# Reading a minibinder interface on a Bacillus nucleotidyltransferase domain

A tryptophan, one of two set close together on a helix, is the landmark of this site on a Bacillus polymerase beta nucleotidyltransferase domain-containing protein. Nothing here was measured: every structure and outcome is a computed prediction.

Target sequence: MQKHEKELRYIQTRLLNTPFVKVAYIFGSHARKEATSSSDYDIAIETTHISVGEFQWLWFQLMEELDGTGKVDAVHLNTLSNSELKRHILREGKLFAQRI

Starting binder, a 92-residue minibinder: SLIEELEKEMKEVKKLEKKLEKIVENKELSKEEKKDLQAVLSFSKMLLKMAEKAIEKAKKNPSEENEKKLKKYIRLLKYDKKFLQRLIDEFQ

A model of the two together, with the target as the first chain:
């Protein structure tokens, strides 16, 4: 898991240095079949008020920076209206990054 | 091939773009929601254009660097596809 650990640490560092990120959680990749069918890592990210497009741009930049060997998927926690997935993430997610 | 795989992912993203465009046109959305979804669509269209350019470059100059770019865009389009599908599910 050393390769995936390096990718996760890189993402963690980038999120900690991104002003509009509040908190991020890692949760199970198959907790939501539709959302995570092709990913080994699922990250839920809560932000301050930003548009869905701004979140998409952040994620695009992160994926551009990574060597393309890892499989990481992100969910913008703020845009989830499905309380079942959101509740699952908040209940079972592991704190991954937190900003002040 | 990588080009064929990337073209497949581009097709799938275009299908989801059409679905989201219909939602934007047919659903009563707030002005803010409409602006947000239109920005997402614009980003996806830009990503497709970049993928298309990567294919063009790889056809002209097969190289390890250009193959690496194709792999990167395949990954990015797979992420965009999931992102679009989640939005469709949220606003449908």
């Amino acid at each position: 898991m050393q390769k995936h650990e390096k990718e996760l640490r890189y993402i963690q560092t980038r999120l900690l240095n991104t002003p509009f990120v509040k908190v991020a959680y890692i949760f199970g990749s198959h907790a939501r079949k539709e959302a995570t069918s092709s990913s080994d890592y699922d990250i839920a990210i809560e932000t301050t008020h930003i548009s869905v497009g701004e979140f998409q741009w952040l994620w695009f930049q992160l994926m551009e920076e990574l060597d393309g060997t890892g499989k990481v998927d992100a969910v913008h926690l703020n845009t989830l209206s499905n309380s079942e997935l959101k509740r699952h993430i908040l209940r079972e997610g592991k704190l991954f990054a937190q900003r002040i | 091939s990588l080009i064929e795989e990337l073209e497949k992912e581009m097709k799938e993203v275009k299908k989801l773009e059409k679905k989201l465009e219909k939602i934007v046109e047919n659903k009563e959305l707030s002005k803010e929601e409409k602006k947000d979804l239109q920005a997402v669509l614009s980003f996806s269209k830009m990503l497709l254009k970049m993928a298309e350019k990567a294919i063009e470059k790889a056809k002209k100059n097969p190289s390890e660097e250009n193959e690496k770019k194709l792999k990167k865009y395949i990954r990015l389009l797979k992420y965009d596809k999931k992102f679009l599908q989640r939005l469709i599910d949220e606003f449908q």

Each variant is made from, and compared with, the best design so far, called the reference. Residues are the binder's unless assigned to the target.

## Variant 1

Q: Does E90S render the binder less effective at binding the target?

A: No, it is predicted to be about equally effective. The starting design has no reliable placement on the target, and trading glutamate for serine near the end of binder helix 3 does not supply one.

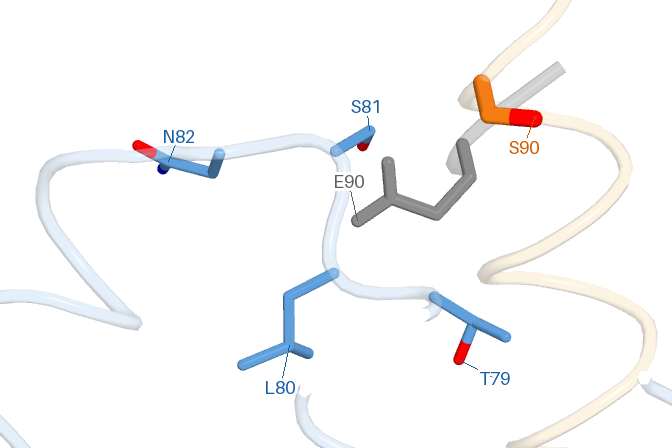
E90S near target T79, L80, S81 and N82, with the old side chain gray, the new one orange and target residues blue. Each close-up shows one of several predicted models, with close polar atoms joined by dashes; the text follows the consensus of the predictions, so the two can differ.

## Variant 2

Q: Does K82H reduce the binder's affinity for the target?

A: No, predicted affinity seems steady. With lysine or histidine at this helix 3 position, the placement stays uncertain.

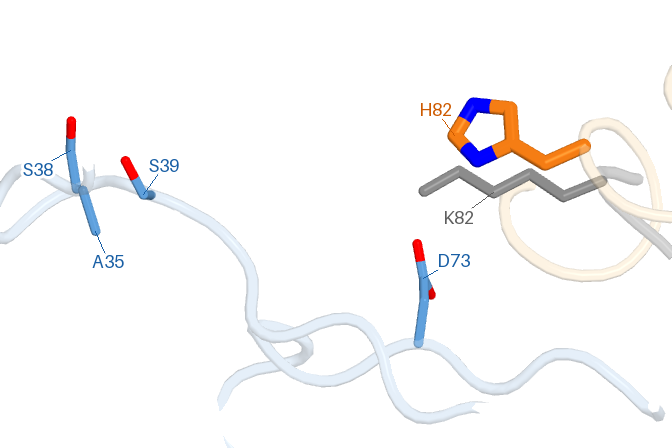
K82H with target A35, S38, S39 and D73.

## Variant 3

Q: Does R75T+R86E compromise binding relative to the reference?

A: Yes, modelled binding suffers. Helix 3 loses two positive charges and gains a negative one, but neither design docks reliably, so contacts cannot explain the decline.

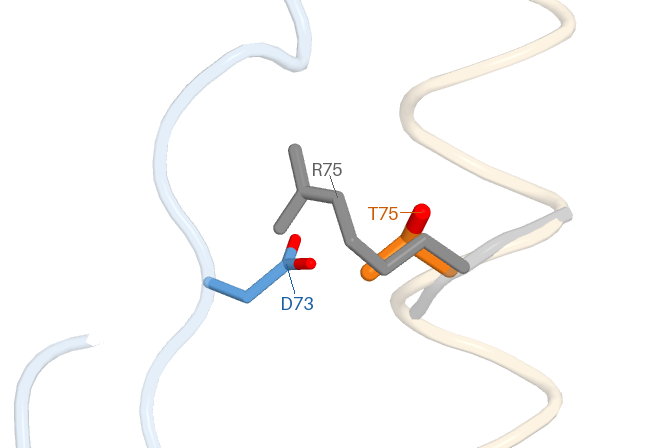
R75T and target D73, with the old binder overlaid on the new pose.

## Variant 4

Q: Does E90P favour or disfavour binding to the target?

A: It does neither, by prediction. Proline tends to disrupt helices, but this one lies near the chain's end and makes no lasting target contact.

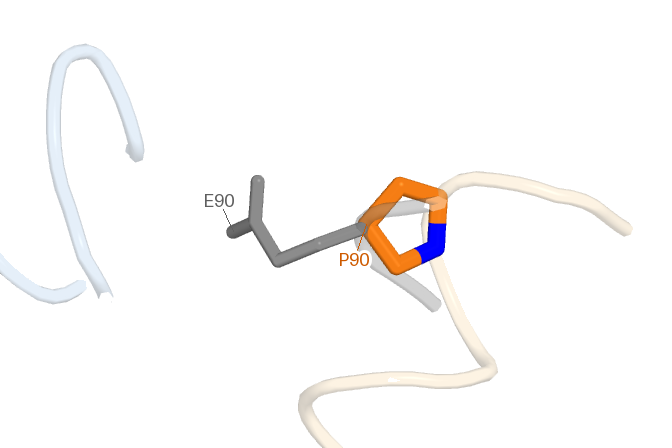
E90P, with the old binder overlaid on the new pose and no target residue close enough to draw.

## Variant 5

Q: How does Y79W look for binding?

A: Very promising: predicted binding improves greatly, and this becomes the reference. The binder now docks convincingly. From helix 3, W79 rests against target F55, Q56 and W59, and hydrogen-bonds to target D73 and the backbone of target A74. The larger indole probably fills this aromatic patch better than tyrosine while still offering a polar group.

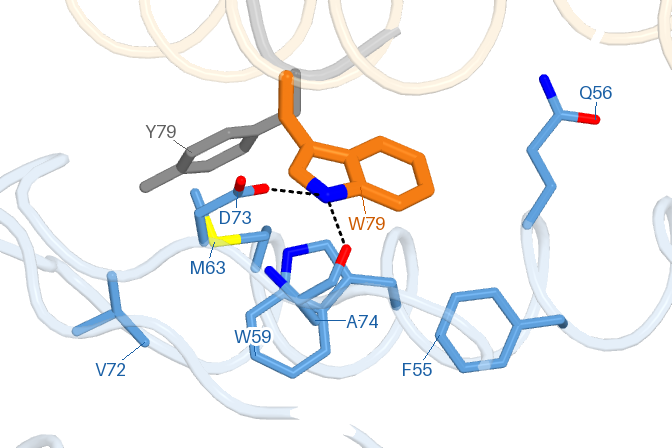
Y79W among target F55, Q56, W59, M63, V72, D73 and A74.

## Variant 6

Q: Does R86L render the binder less effective at binding the target?

A: Yes, far less effective in the model. On the target's strands, R86 forms a salt bridge with D73, hydrogen-bonds to the A74 backbone and leans on V75. Leucine merely grazes target V75, and hydrogen bonds from S44 to target Q56 and from W79 to target D73 also vanish. Arginine's reach and charge seem to suit this spot.

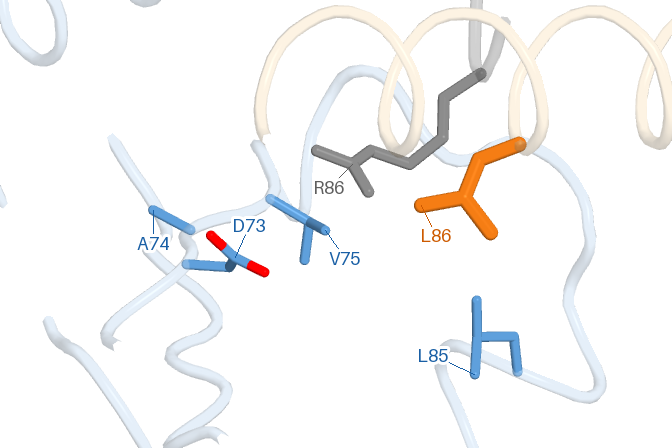
R86L with target D73, A74, V75 and L85.

## Variant 7

Q: Does L47R reduce the binder's affinity for the target?

A: Yes, predicted affinity falls sharply. L47, on helix 2, lies against target F60. With arginine the binder no longer docks reliably, plausibly because a charge is costly to bury against that ring.

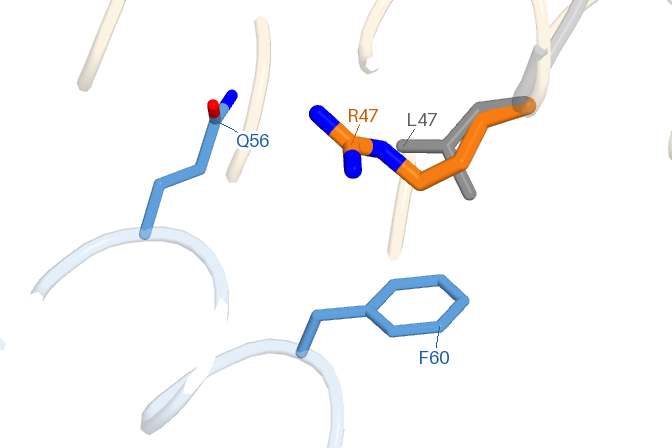
L47R beside target Q56 and F60.

## Variant 8

Q: Does F83A compromise binding relative to the reference?

A: Yes, severely, according to the prediction. F83, on helix 3, covers target V52, F55 and Q56, whereas alanine only brushes that glutamine. S44, W79 and R86 each lose a hydrogen bond too, suggesting that the ring's bulk steadies the wider interface.

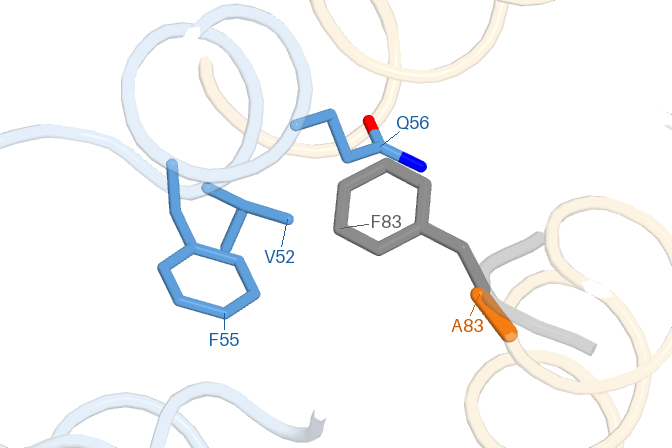
F83A facing target V52, F55 and Q56.

## Variant 9

Q: Does R75S favour or disfavour binding to the target?

A: Neither is expected, and the reference stands. Along a target loop, R75 pairs with D67 and touches G68 and G70. Serine instead hydrogen-bonds to the backbone of target T69, so the salt bridge appears dispensable.

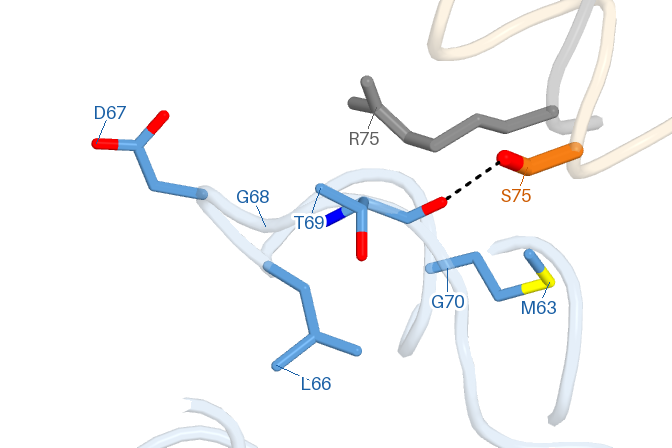
R75S near target M63 and loop residues L66 to G70.

## Variant 10

Q: How does L76M look for binding?

A: Promising: modelled binding improves, and L76M joins Y79W in the reference. On helix 3, methionine keeps leucine's contacts with target F60 and M63 and also reaches target E64, although K72 loses its salt bridge to that glutamate. A longer, flexible nonpolar chain may fit this surface better.

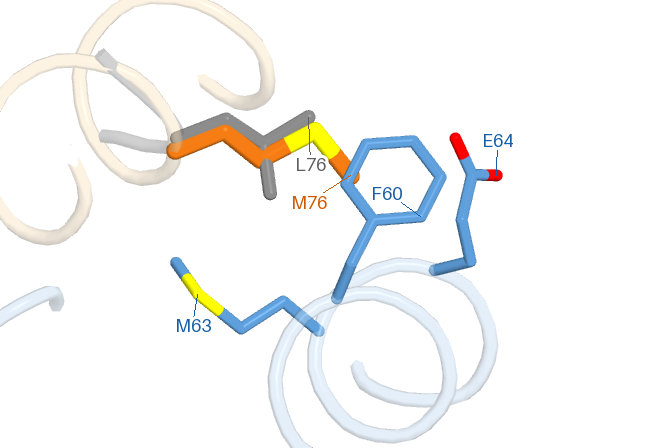
L76M against target F60, M63 and E64.

## Variant 11

Q: Does R75A render the binder less effective at binding the target?

A: No, it is computed to be about as effective. Arginine's bonds to target D67 and G68 give way to faint contacts with target M63, T69 and G70, while K72 regains its salt bridge with target E64. Position 75 again looks tolerant.

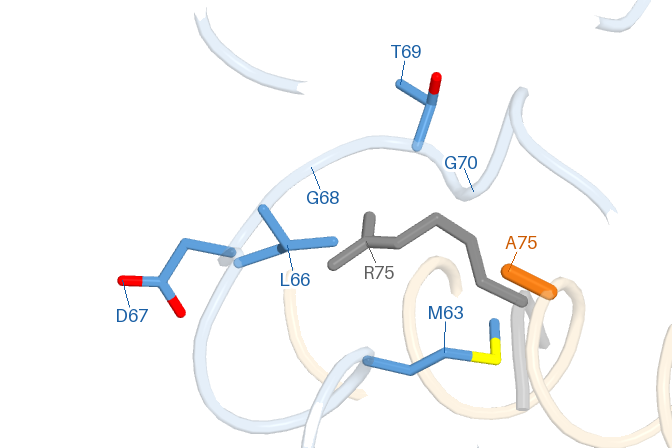
R75A near target M63 and loop residues L66 to G70.

## Variant 12

Q: Does D36N reduce the binder's affinity for the target?

A: Yes, predicted affinity drops steeply. D36, on helix 2, only skims target S51 and V52, and asparagine actually sits closer against that valine, so local contacts do not explain the loss. Elsewhere, S44 lets go of target Q56 and W79 of target F55. Aspartate's charge may suit the start of the target helix, where backbone NH groups are exposed.

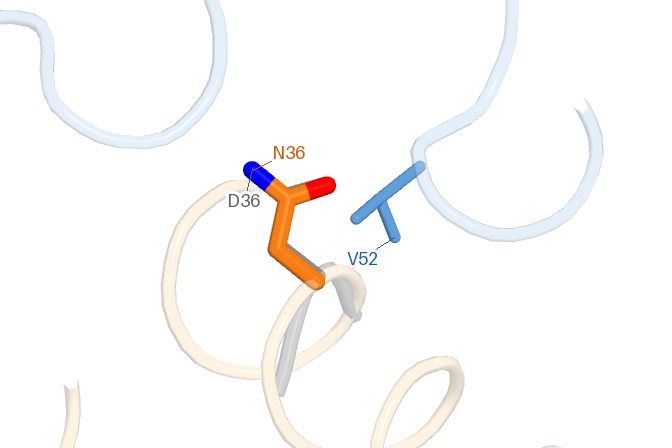
D36N and target V52, with the old binder overlaid on the new pose.

## Variant 13

Q: Does E90V compromise binding relative to the reference?

A: No, predicted binding roughly matches it. E90 touches target L80 and hydrogen-bonds to target S81, while valine just brushes target T79. Those hydrogen bonds at the rim apparently add little.

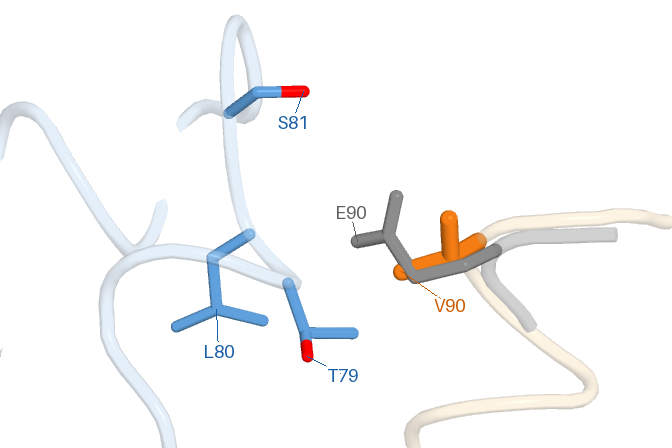
E90V beside target T79, L80 and S81.

## Variant 14

Q: Does K72M+R86M favour or disfavour binding to the target?

A: It disfavours binding in the model. On helix 3, M72 swaps a hydrogen bond to the target E64 backbone for packing against target F60 and E64. M86 touches target V75 and L85 but lacks arginine's bonds to target D73 and A74. S44 also releases target Q56. The result echoes R86L, though either substitution could be responsible.

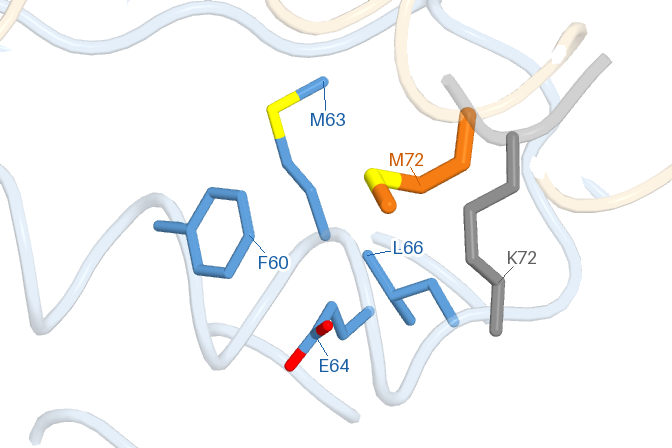
K72M with target F60, M63, E64 and L66.

## Variant 15

Q: How does V40T+D80E look for binding?

A: Poor; predicted binding deteriorates. On helix 2, V40 touches target V52, whereas the more polar threonine meets target Q56. On helix 3, E80 keeps aspartate's hydrogen bond to that glutamine, but S44 loses its own. The pair may disturb the fit around target Q56, with each one's share unknown.

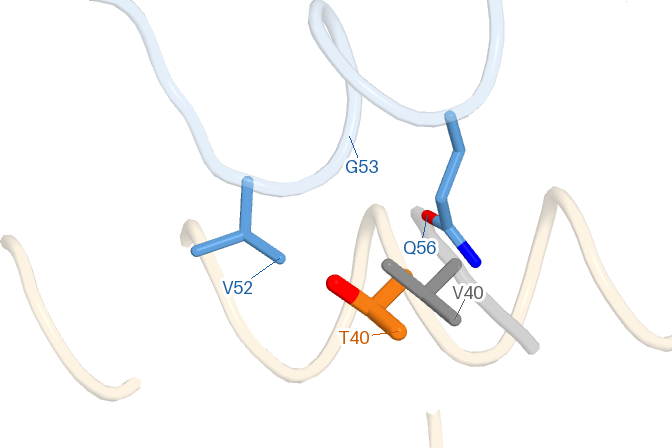
V40T near target V52, G53 and Q56.

## Variant 16

Q: Does F43S+D80R render the binder less effective at binding the target?

A: Yes, it is predicted to be much less effective, with no dependable docking. F43, on helix 2, spans target Q56, W57 and F60, and D80 hydrogen-bonds to target Q56. Lost bulk, a longer side chain of opposite charge, or both could be the cause.

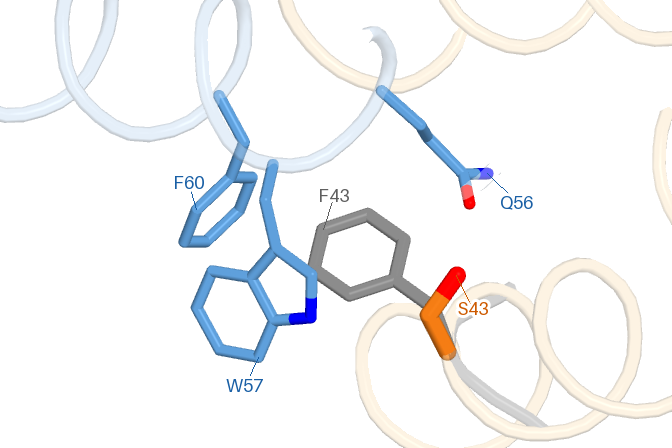
F43S with target Q56, W57 and F60, the variant overlaid on the earlier design's pose.

## Variant 17

Q: Does A39L+F43V reduce the binder's affinity for the target?

A: No, computed affinity seems steady, so the reference stays. On helix 2, A39 hardly reaches target Q56, while leucine settles against target G53. V43 keeps target Q56 and F60 but gives up target W57. The changes may offset each other, and in this pairing position 43 needs no ring.

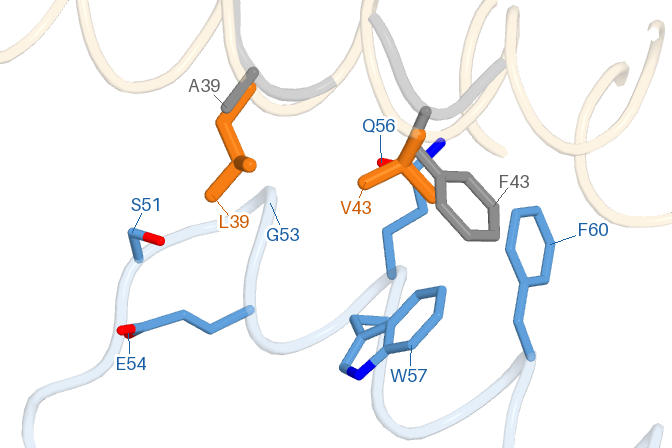
A39L and F43V with target S51, G53, E54, Q56, W57 and F60.

## Variant 18

Q: Does F43Q+E90Y compromise binding relative to the reference?

A: No, it is a predicted improvement and becomes the reference. Q43 gives up target F60, stays against target W57, and hydrogen-bonds to target Q56 and the backbone of target G53. Y90 trades glutamate's hydrogen bonds for packing against target T79 and S81. D36 also gains hydrogen bonds to the backbone of target V52 and G53. A richer polar network may help, but neither substitution is tested alone.

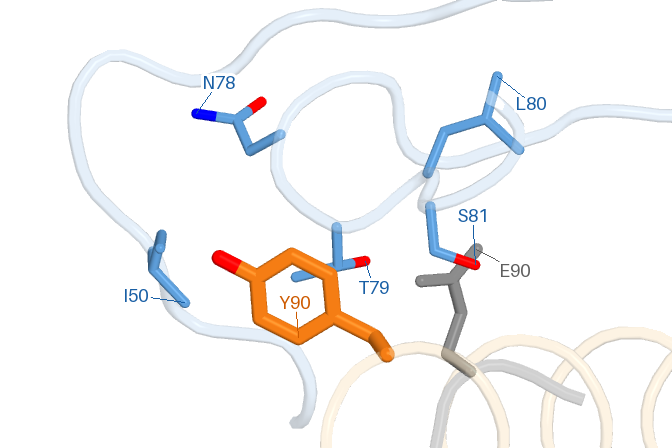
E90Y with target I50, N78, T79, L80 and S81.

## What this target wants

The best design overall carries F43Q+L76M+Y79W+E90Y, and is predicted to dock confidently and bind far better than the start.

Final sequence: SLIEELEKEMKEVKKLEKKLEKIVENKELSKEEKKDLQAVLSQSKMLLKMAEKAIEKAKKNPSEENEKKLKKYIRMLKWDKKFLQRLIDYFQ

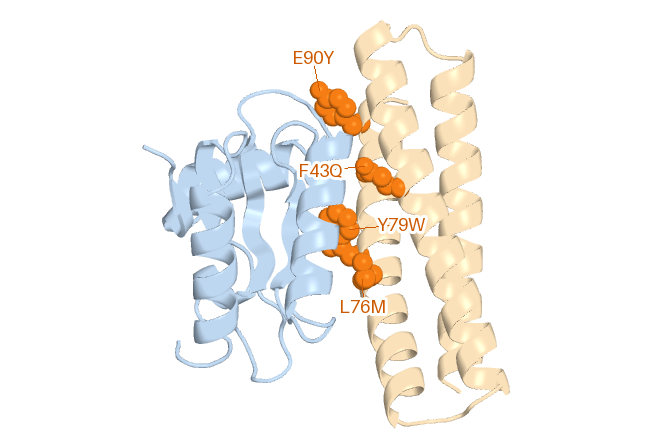
The final complex, with the target pale blue, the binder pale orange and side chains that differ from the start as orange spheres.

The predictions favour large nonpolar side chains over the target helix: tryptophan at binder position 79, phenylalanine at 83, methionine at 76 and leucine at 47. Together they cover target V52, F55, W59, F60 and M63.

They also favour polar partners for target Q56, supplied by binder Q43, S44 and D80; the S44 bond disappears in several variants predicted to bind worse. Aspartate is preferred at binder position 36, by the start of the target helix. So is arginine at 86, although in the final model it only touches target V75 and binder K82 makes the salt bridge to target D73.

Binder positions 75 and 90 tolerate several side chains, with tyrosine at 90 favoured alongside glutamine at 43. The predictions argue against arginine at 47, alanine at 83, asparagine at 36 and nonpolar replacements at 86, and against V40T+D80E and F43S+D80R as pairs.